Substitutions in a minibinder against a cyclophilin-like protein

The target was a cyclophilin-like domain-containing protein from Slackia isoflavoniconvertens.

Target sequence, possibly one domain of the protein: MVVKCNGVEVVYALNDNAAAKGLVAQLPLELEVQPFSSNEITVYPPSKLDVSDSQLAGSGGRGVLAHYEPWGDVVFFHDDFEGNSSLFELGVAESGVGGIEGMRGTATLEAL

Starting minibinder sequence: GLTSEEVAERAGVNAFELRNRFTKKIEQGEPSIADRHREARARYVADPTEENADAWIAVQRAVQ

Computed backbone of the complex, before any changes:
């Protein structure tokens, strides 16, 4: 999955679980990004993701792509984070991780 | 319009802690807090009034 926003490009390798496949099935998307806390950029995809076969993200660092099921958002982590029982891994960045923190406005999400 | 972080600030909640506080409420048997958050956010996004902003802020304040 390629994320493009205000001159930033991030390439994610998504896992094979239903939540990641469900996100790919919605692409292409144009979504407003929102900074959240000190470590997150977030988007809200229009359709629910199925986390029934997902793995917890656990605690991790920048470049993790996650889904927080209770809110329904997808999270682009750009710094260290703590996992919880509702935070699921979707994938990891292969490139462009240093640009995540600077993303503002509308992002395009596209399948490779 | 207000972002999720601006809502947390107005709720007086540390944004870094906010997800974990929601998850703890769900684990304690209050899963309706997630539905309340989704509904309040969706209502504000569709109609960004002060009343709908206050409703969204109140949901985030409730997990303190």
């Amino acid at each position: 999955m390629v994320v493009k926003c205000n001159g930033v490009e991030v390439v994610y390798a998504l896992n094979d679980n239903a939540a990641a496949k469900g996100l790919v099935a919605q692409l292409p998307l144009e979504l407003e990004v929102q900074p959240f806390s000190s470590n997150e950029i977030t988007v809200y995809p229009p359709s629910k993701l199925d986390v029934s076969d997902s793995q917890l993200a656990g605690s991790g660092g920048r470049g993790v792509l996650a889904h927080y099921e209770p809110w329904g958002d997808v999270v682009f982590f750009h710094d260290d984070f703590e996992g919880n029982s509702s935070l699921f891994e979707l994938g990891v960045a292969e490139s462009g991780v240093g640009g995540i923190e600077g993303m503002r406005g509308t992002a395009t999400l596209e399948a490779l | 319009g207000l972002t999720s972080e601006e809502v947390a600030e107005r709720a007086g909640v540390n944004a870094f802690e906010l997800r974990n506080r929601f998850t703890k409420k769900i684990e304690q048997g209050e899963p309706s807090i997630a539905d309340r958050h989704r509904e309040a956010r969706a209502r504000y996004v569709a109609d960004p009034t002060e009343e709908n902003a206050d409703a969204w802020i109140a949901v985030q304040r409730a997990v303190q």

All structures and outcomes here were computed rather than measured, and real binding may differ.

The first trial, p.Arg41Ile, was predicted to bind far worse than the starting design. Arg41, in the binder's third helix, lay against Tyr44 in a target loop, and isoleucine kept that contact. The contacts did not explain the loss, though a short, branched side chain may cover a tyrosine ring less well than a long, flexible one. Arginine was retained.

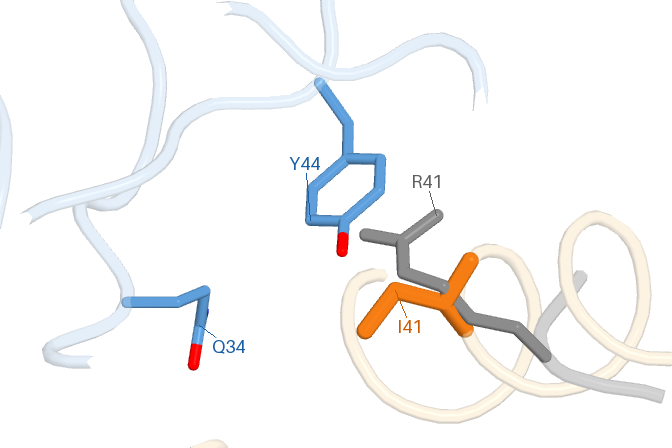
The p.Arg41Ile substitution near target Gln34 and Tyr44, with the old side chain in gray, the new one in orange and target residues in blue. In every panel, a dashed line is a polar contact in that particular model; the discussion ignores those that don't recur across predictions.

With p.Arg19Trp, in the second helix, computed binding went down sharply. Arg19 had formed salt bridges with the target's Glu40 and Asp73, rested against Tyr68 and Trp71, and hydrogen bonded to Tyr68 through its own backbone. The tryptophan variant could not be placed reliably on the target. A bulky, neutral ring probably could not replace a positive charge reaching into an acidic site, and the starting design remained the best design so far.

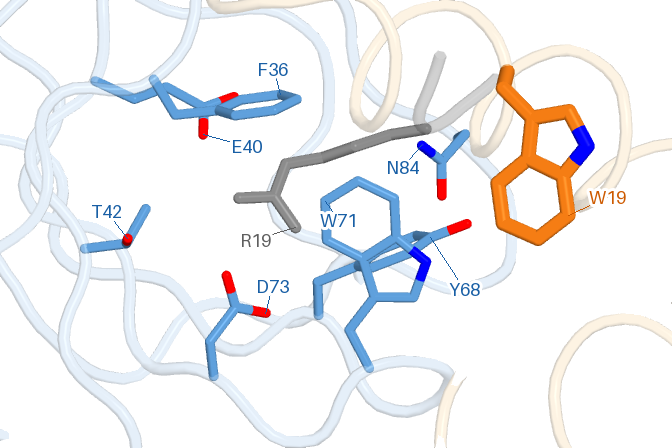
The p.Arg19Trp variant laid onto the earlier design's pose, with target Glu40, Tyr68, Trp71 and Asp73.

The substitution p.Glu5Asp, in the first helix, was predicted to improve binding. Like glutamate, aspartate touched the target's Phe36 and hydrogen bonded to the backbone of Ser37. Elsewhere, binder Ser4 lost a hydrogen bond to Tyr44, while binder Arg38 lost one to the Glu69 backbone and no longer sat near the like charge of target Lys48. These mixed changes gave no clear explanation, but a shorter side chain may make the same bond while giving up less freedom of movement. This became the best design so far.

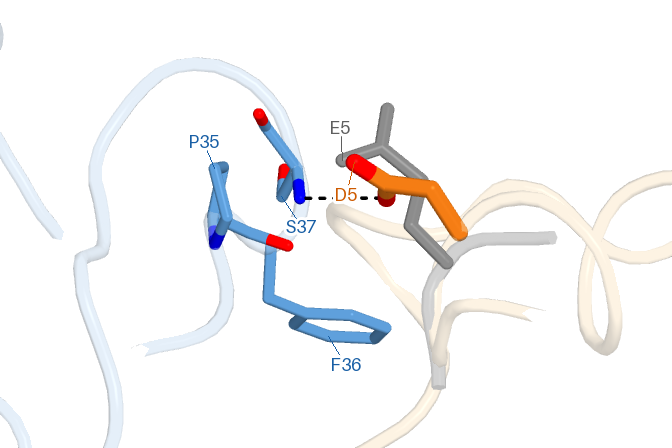
Position 5 in p.Glu5Asp, beside target Pro35, Phe36 and Ser37.

Next, p.Phe16Asn was predicted to bind worse than the Asp5 design. Phe16, in the second helix, leaned on Asn39 in a target loop and hydrogen bonded to Ser37 through its own backbone. Asparagine bonded to Ser37 and the Ser38 backbone but gave up the contact with Asn39. The new polar bonds apparently did not make up for the surface that a larger side chain had covered, so Phe16 stayed.

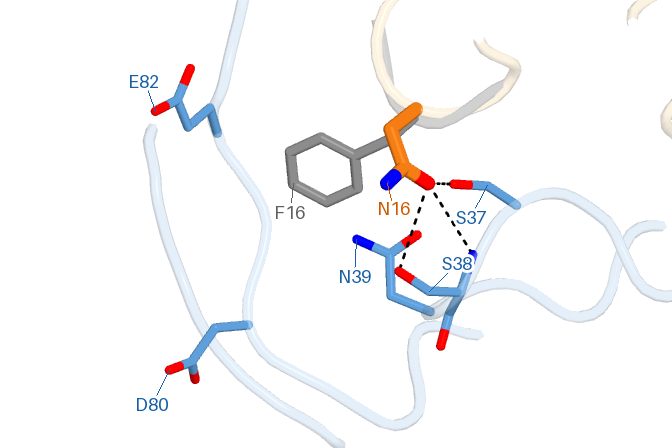
The p.Phe16Asn substitution and target Ser37, Ser38 and Asn39.

Computed binding was about the same after p.Arg38Lys, in the third helix. Both side chains lay against the target's Pro70 and Trp71, and the hydrogen bond moved from the backbone of Pro70 to that of Glu69. Either long, positive residue seemed able to cover these rings and reach a backbone carbonyl. With no gain, the substitution was not carried forward.

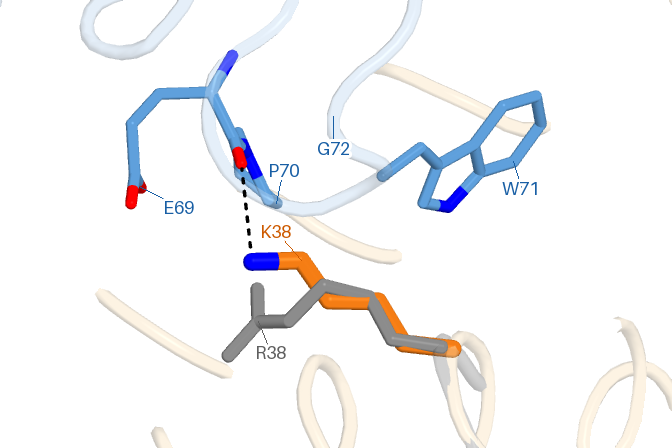
Position 38 in p.Arg38Lys, next to target Glu69, Pro70 and Trp71.

In the following trial, p.Phe16Arg was predicted to be harmless, though no improvement. Arginine lost the backbone bond to the target's Ser37, but it kept the contact with Asn39 and hydrogen bonded to Ser38 and the Asp80 backbone. Taken with the asparagine result, this suggested that reaching across Asn39 mattered more than having an aromatic ring. The best design so far kept phenylalanine.

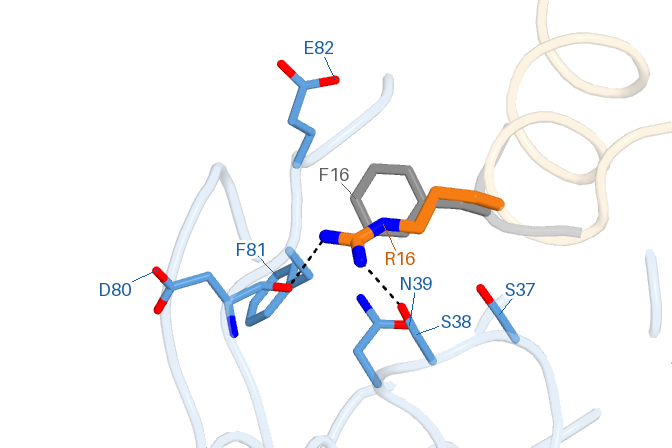
The p.Phe16Arg substitution among target Ser37, Ser38, Asn39 and Asp80.

For p.Leu18Arg, the prediction was much worse binding. Leu18, in the second helix, nestled against the target's Phe36 and Trp71, whereas the arginine variant had no dependable modelled position on the target. Putting a long, charged side chain where a compact nonpolar one had met aromatic rings was the likely cost, and leucine was kept.

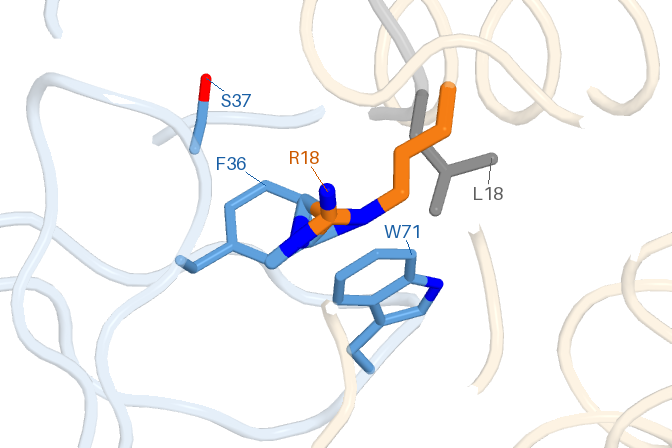
Position 18 in p.Leu18Arg, with target Phe36, Ser37 and Trp71.

The substitution p.Thr23Leu, also in the second helix, was predicted to impair binding severely and was dropped. Thr23 had hydrogen bonded to the target's Tyr68 and Asn84 and touched Ser85. Leucine lay against Tyr68, Asn84 and Ser86 but made no hydrogen bonds. The binder's Asn20 also lost its bond to Asn84, and its Phe16 came away from Ser37 and Asn39. This polar part of the target appeared to need a small side chain with a hydroxyl more than it needed extra nonpolar surface.

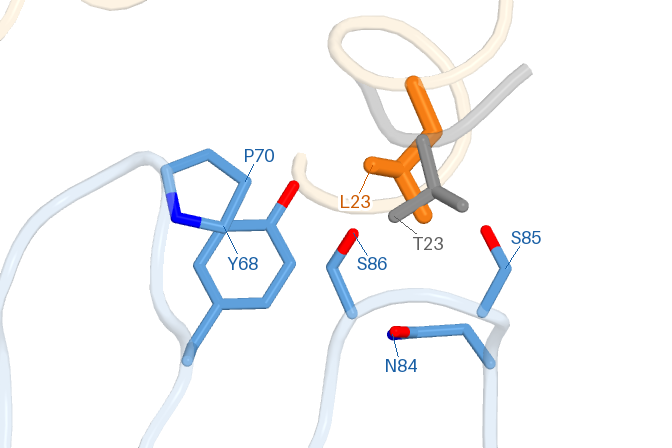
The p.Thr23Leu substitution beside target Tyr68, Asn84, Ser85 and Ser86.

Computed binding fell steeply with p.Leu18Trp. Where leucine had touched both Phe36 and Trp71 on the target, tryptophan touched only Trp71. Binder Ser4 regained its bond to Tyr44 and binder Arg19 met Phe36, but the binder's Phe16 and Asn20 lost their contacts with the target's loops. The large ring probably shifted the helix, which suggested that fit mattered here as well as nonpolar character. Leu18 remained.

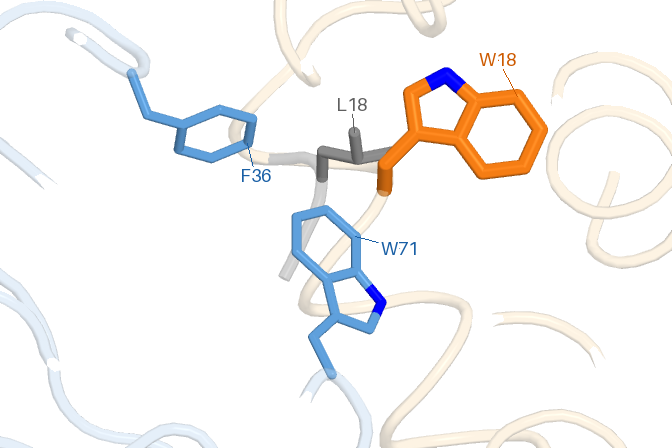
Position 18 in p.Leu18Trp, with target Phe36 and Trp71.

The variant p.Ala34Arg was predicted to bind far worse than the best design so far. Ala34, in the third helix, sat against the target's Pro70. Arginine preserved that contact and added a salt bridge with Glu69, yet binder Phe16 lost its hold on Ser37 and Asn39. One reading was that making room for the long side chain disturbed the fit elsewhere, at a cost that an attractive new charge pair could not repay. Alanine stayed.

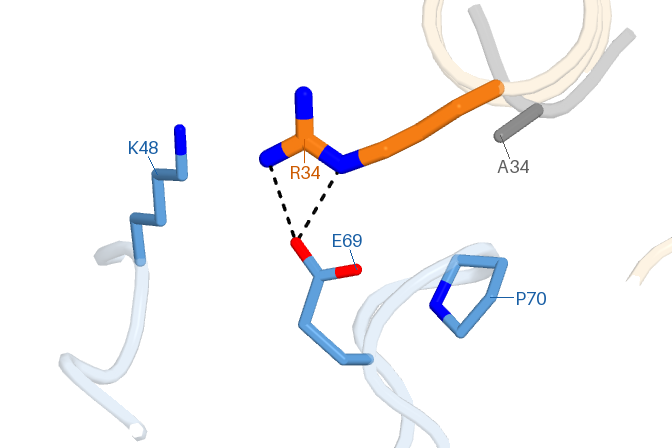
The p.Ala34Arg substitution near target Lys48, Glu69 and Pro70.

Reversing a charge with p.Arg19Asp was predicted to be very harmful, and no credible arrangement of the complex emerged. Aspartate would bring a negative charge toward the target's Glu40 and Asp73, and it lacked the long chain that arginine had laid along Tyr68 and Trp71. Both replacements at this position removed the positive charge, which pointed to the salt bridges as an anchor. Arg19 was retained.

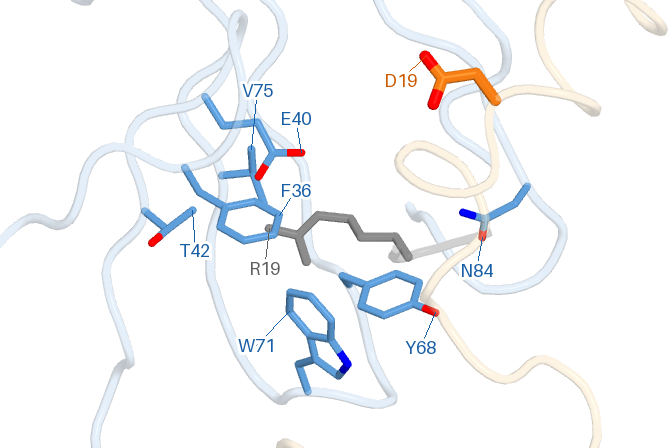
The p.Arg19Asp variant superimposed on the earlier design's pose, with target Glu40, Tyr68 and Trp71.

With p.Ser4Leu, in the first helix, computed binding went up. Serine had hydrogen bonded to the target's Gln34 and touched Phe36. Leucine gave up the hydrogen bond and reached both Phe36 and Trp71, the same rings that binder Leu18 met. Covering more of this aromatic patch was plausibly worth more than the small polar contact. The design carrying Leu4 and Asp5 became the best design so far.

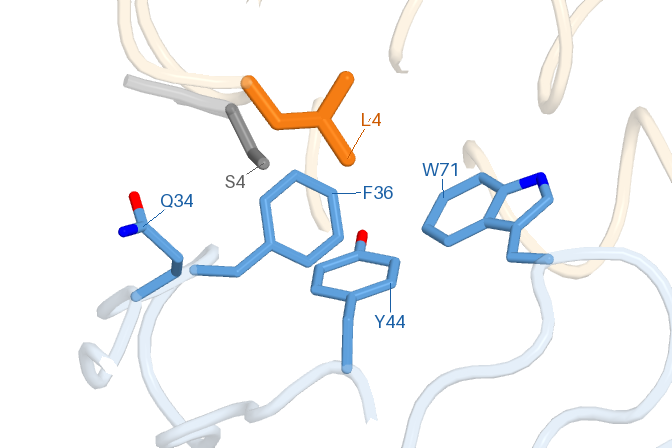
Position 4 in p.Ser4Leu, with target Gln34, Phe36, Tyr44 and Trp71.

Against that design, p.Leu4Ile was predicted to bind much worse. Isoleucine still touched the target's Phe36 and Trp71, but binder Ala15 lost contact with Ser37, and binder Phe16 with Ser37 and Asn39. Isoleucine has the same atoms as leucine but branches closer to the backbone, and that shape may have changed how the neighboring helix settled on the target. Leucine was kept.

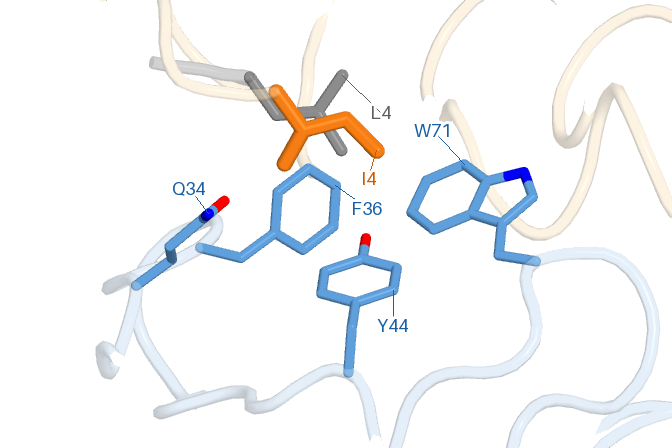
The p.Leu4Ile substitution next to target Phe36 and Trp71.

The substitution p.Leu4Glu was predicted to impair binding and was set aside. Glutamate maintained the contacts with the target's Phe36 and Trp71 and added a hydrogen bond to Tyr44, but it brought its negative charge close to Asp73. Repulsion and the cost of partly burying a charge probably outweighed the bond. The loss was smaller than with isoleucine, so shape seemed to count at least as much as polarity here.

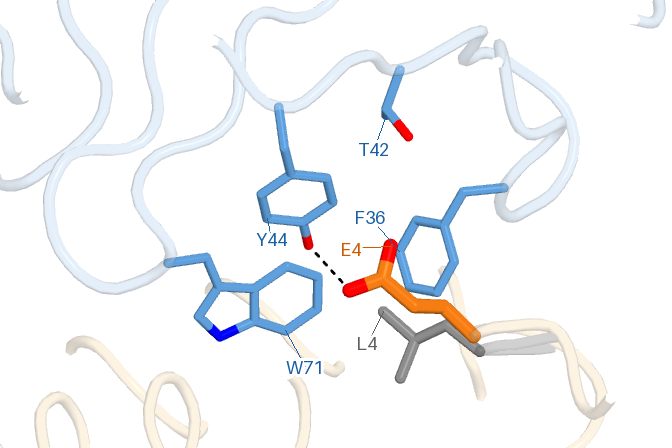
Position 4 in p.Leu4Glu, among target Phe36, Thr42, Tyr44 and Trp71.

Computed binding went down a long way with p.Asp5Leu. Aspartate had touched the target's Phe36 and hydrogen bonded to the Ser37 backbone. Leucine could not make that bond and only grazed Pro35 and Phe36, while binder Phe16 lost its contacts with Ser37 and Asn39. Since glutamate had also made the bond, the position appeared to call for a hydrogen bond acceptor, despite the aromatic ring nearby. Asp5 stayed.

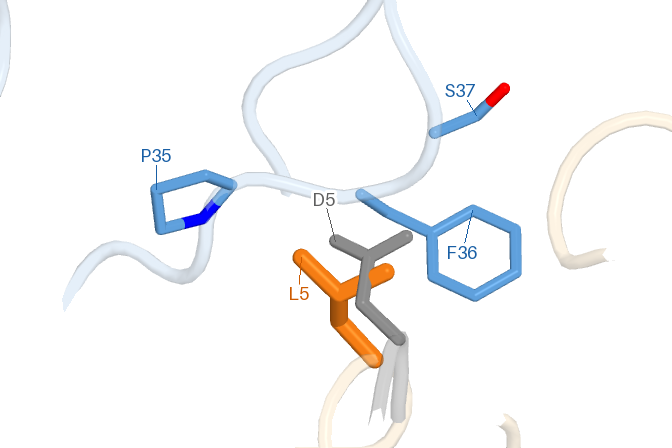
The p.Asp5Leu substitution beside target Pro35, Phe36 and Ser37.

In the second helix, p.Phe22Gly was predicted to be highly harmful. Phe22 had rested against the target's Trp71, and without its ring the binder's placement became uncertain. Glycine would leave a gap and also tends to destabilize helices, and this trial could not separate the two effects. Phenylalanine was retained.

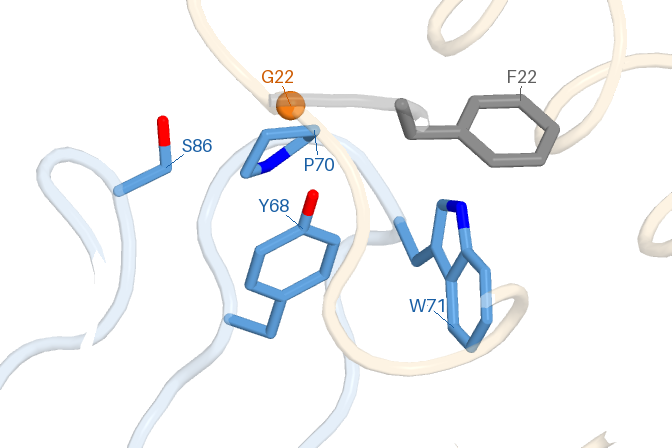
The p.Phe22Gly variant overlaid on the earlier design's pose, with target Tyr68, Pro70 and Trp71.

The variant p.Leu18Tyr was predicted to bind far worse and was not adopted. Leucine's contacts with the target's Phe36 and Trp71 gave way to a complex too uncertain to interpret. Tyrosine, tryptophan and arginine are all larger than leucine, so limited room beside these rings was the simplest inference that fitted all three.

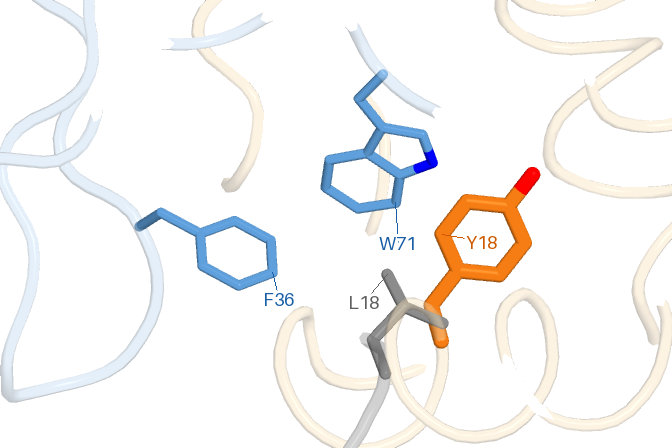
Position 18 in p.Leu18Tyr, facing target Phe36 and Trp71.

The best design overall carried p.Ser4Leu/p.Glu5Asp. It was predicted to bind far better than the starting design, and its interface was modelled with confidence.

Final minibinder sequence: GLTLDEVAERAGVNAFELRNRFTKKIEQGEPSIADRHREARARYVADPTEENADAWIAVQRAVQ

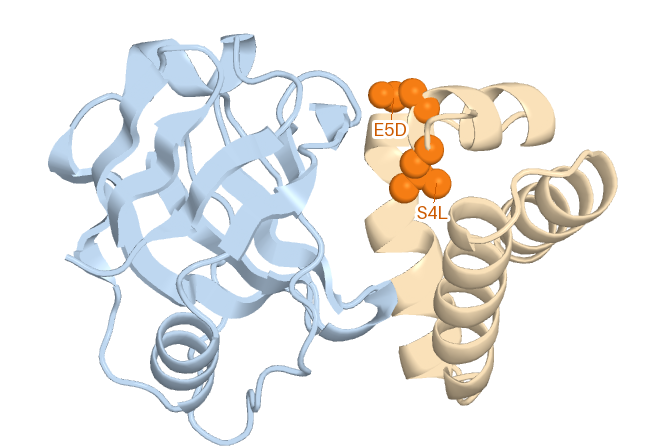
The whole final complex, with the target in pale blue, the binder in pale orange and the side chains that differ from the start as orange spheres.

For this target, the predictions favored a binder that covered Phe36 and Trp71 with well-fitting nonpolar side chains, namely leucines at positions 4 and 18 and phenylalanine at 22. They favored arginine at 19 to pair with the target's Glu40 and Asp73, a short acceptor such as aspartate at 5 for the Ser37 backbone, and threonine at 23 to bond with Tyr68 and Asn84. Alanine at 34 and arginine at 41 were preferred to the one alternative tried at each. There was more latitude at 16, where phenylalanine or arginine served, and at 38, where arginine or lysine did.

The predictions argued against larger residues at 18 and 34, isoleucine or a negative charge at 4, leucine in place of the hydrogen bonding side chains at 5 and 23, and the loss of the charge at 19 or the ring at 22. Several variants with much weaker computed binding also lost the contacts of binder Phe16 with the target's Ser37 and Asn39, so a new local contact was best judged together with what happened across the rest of the interface.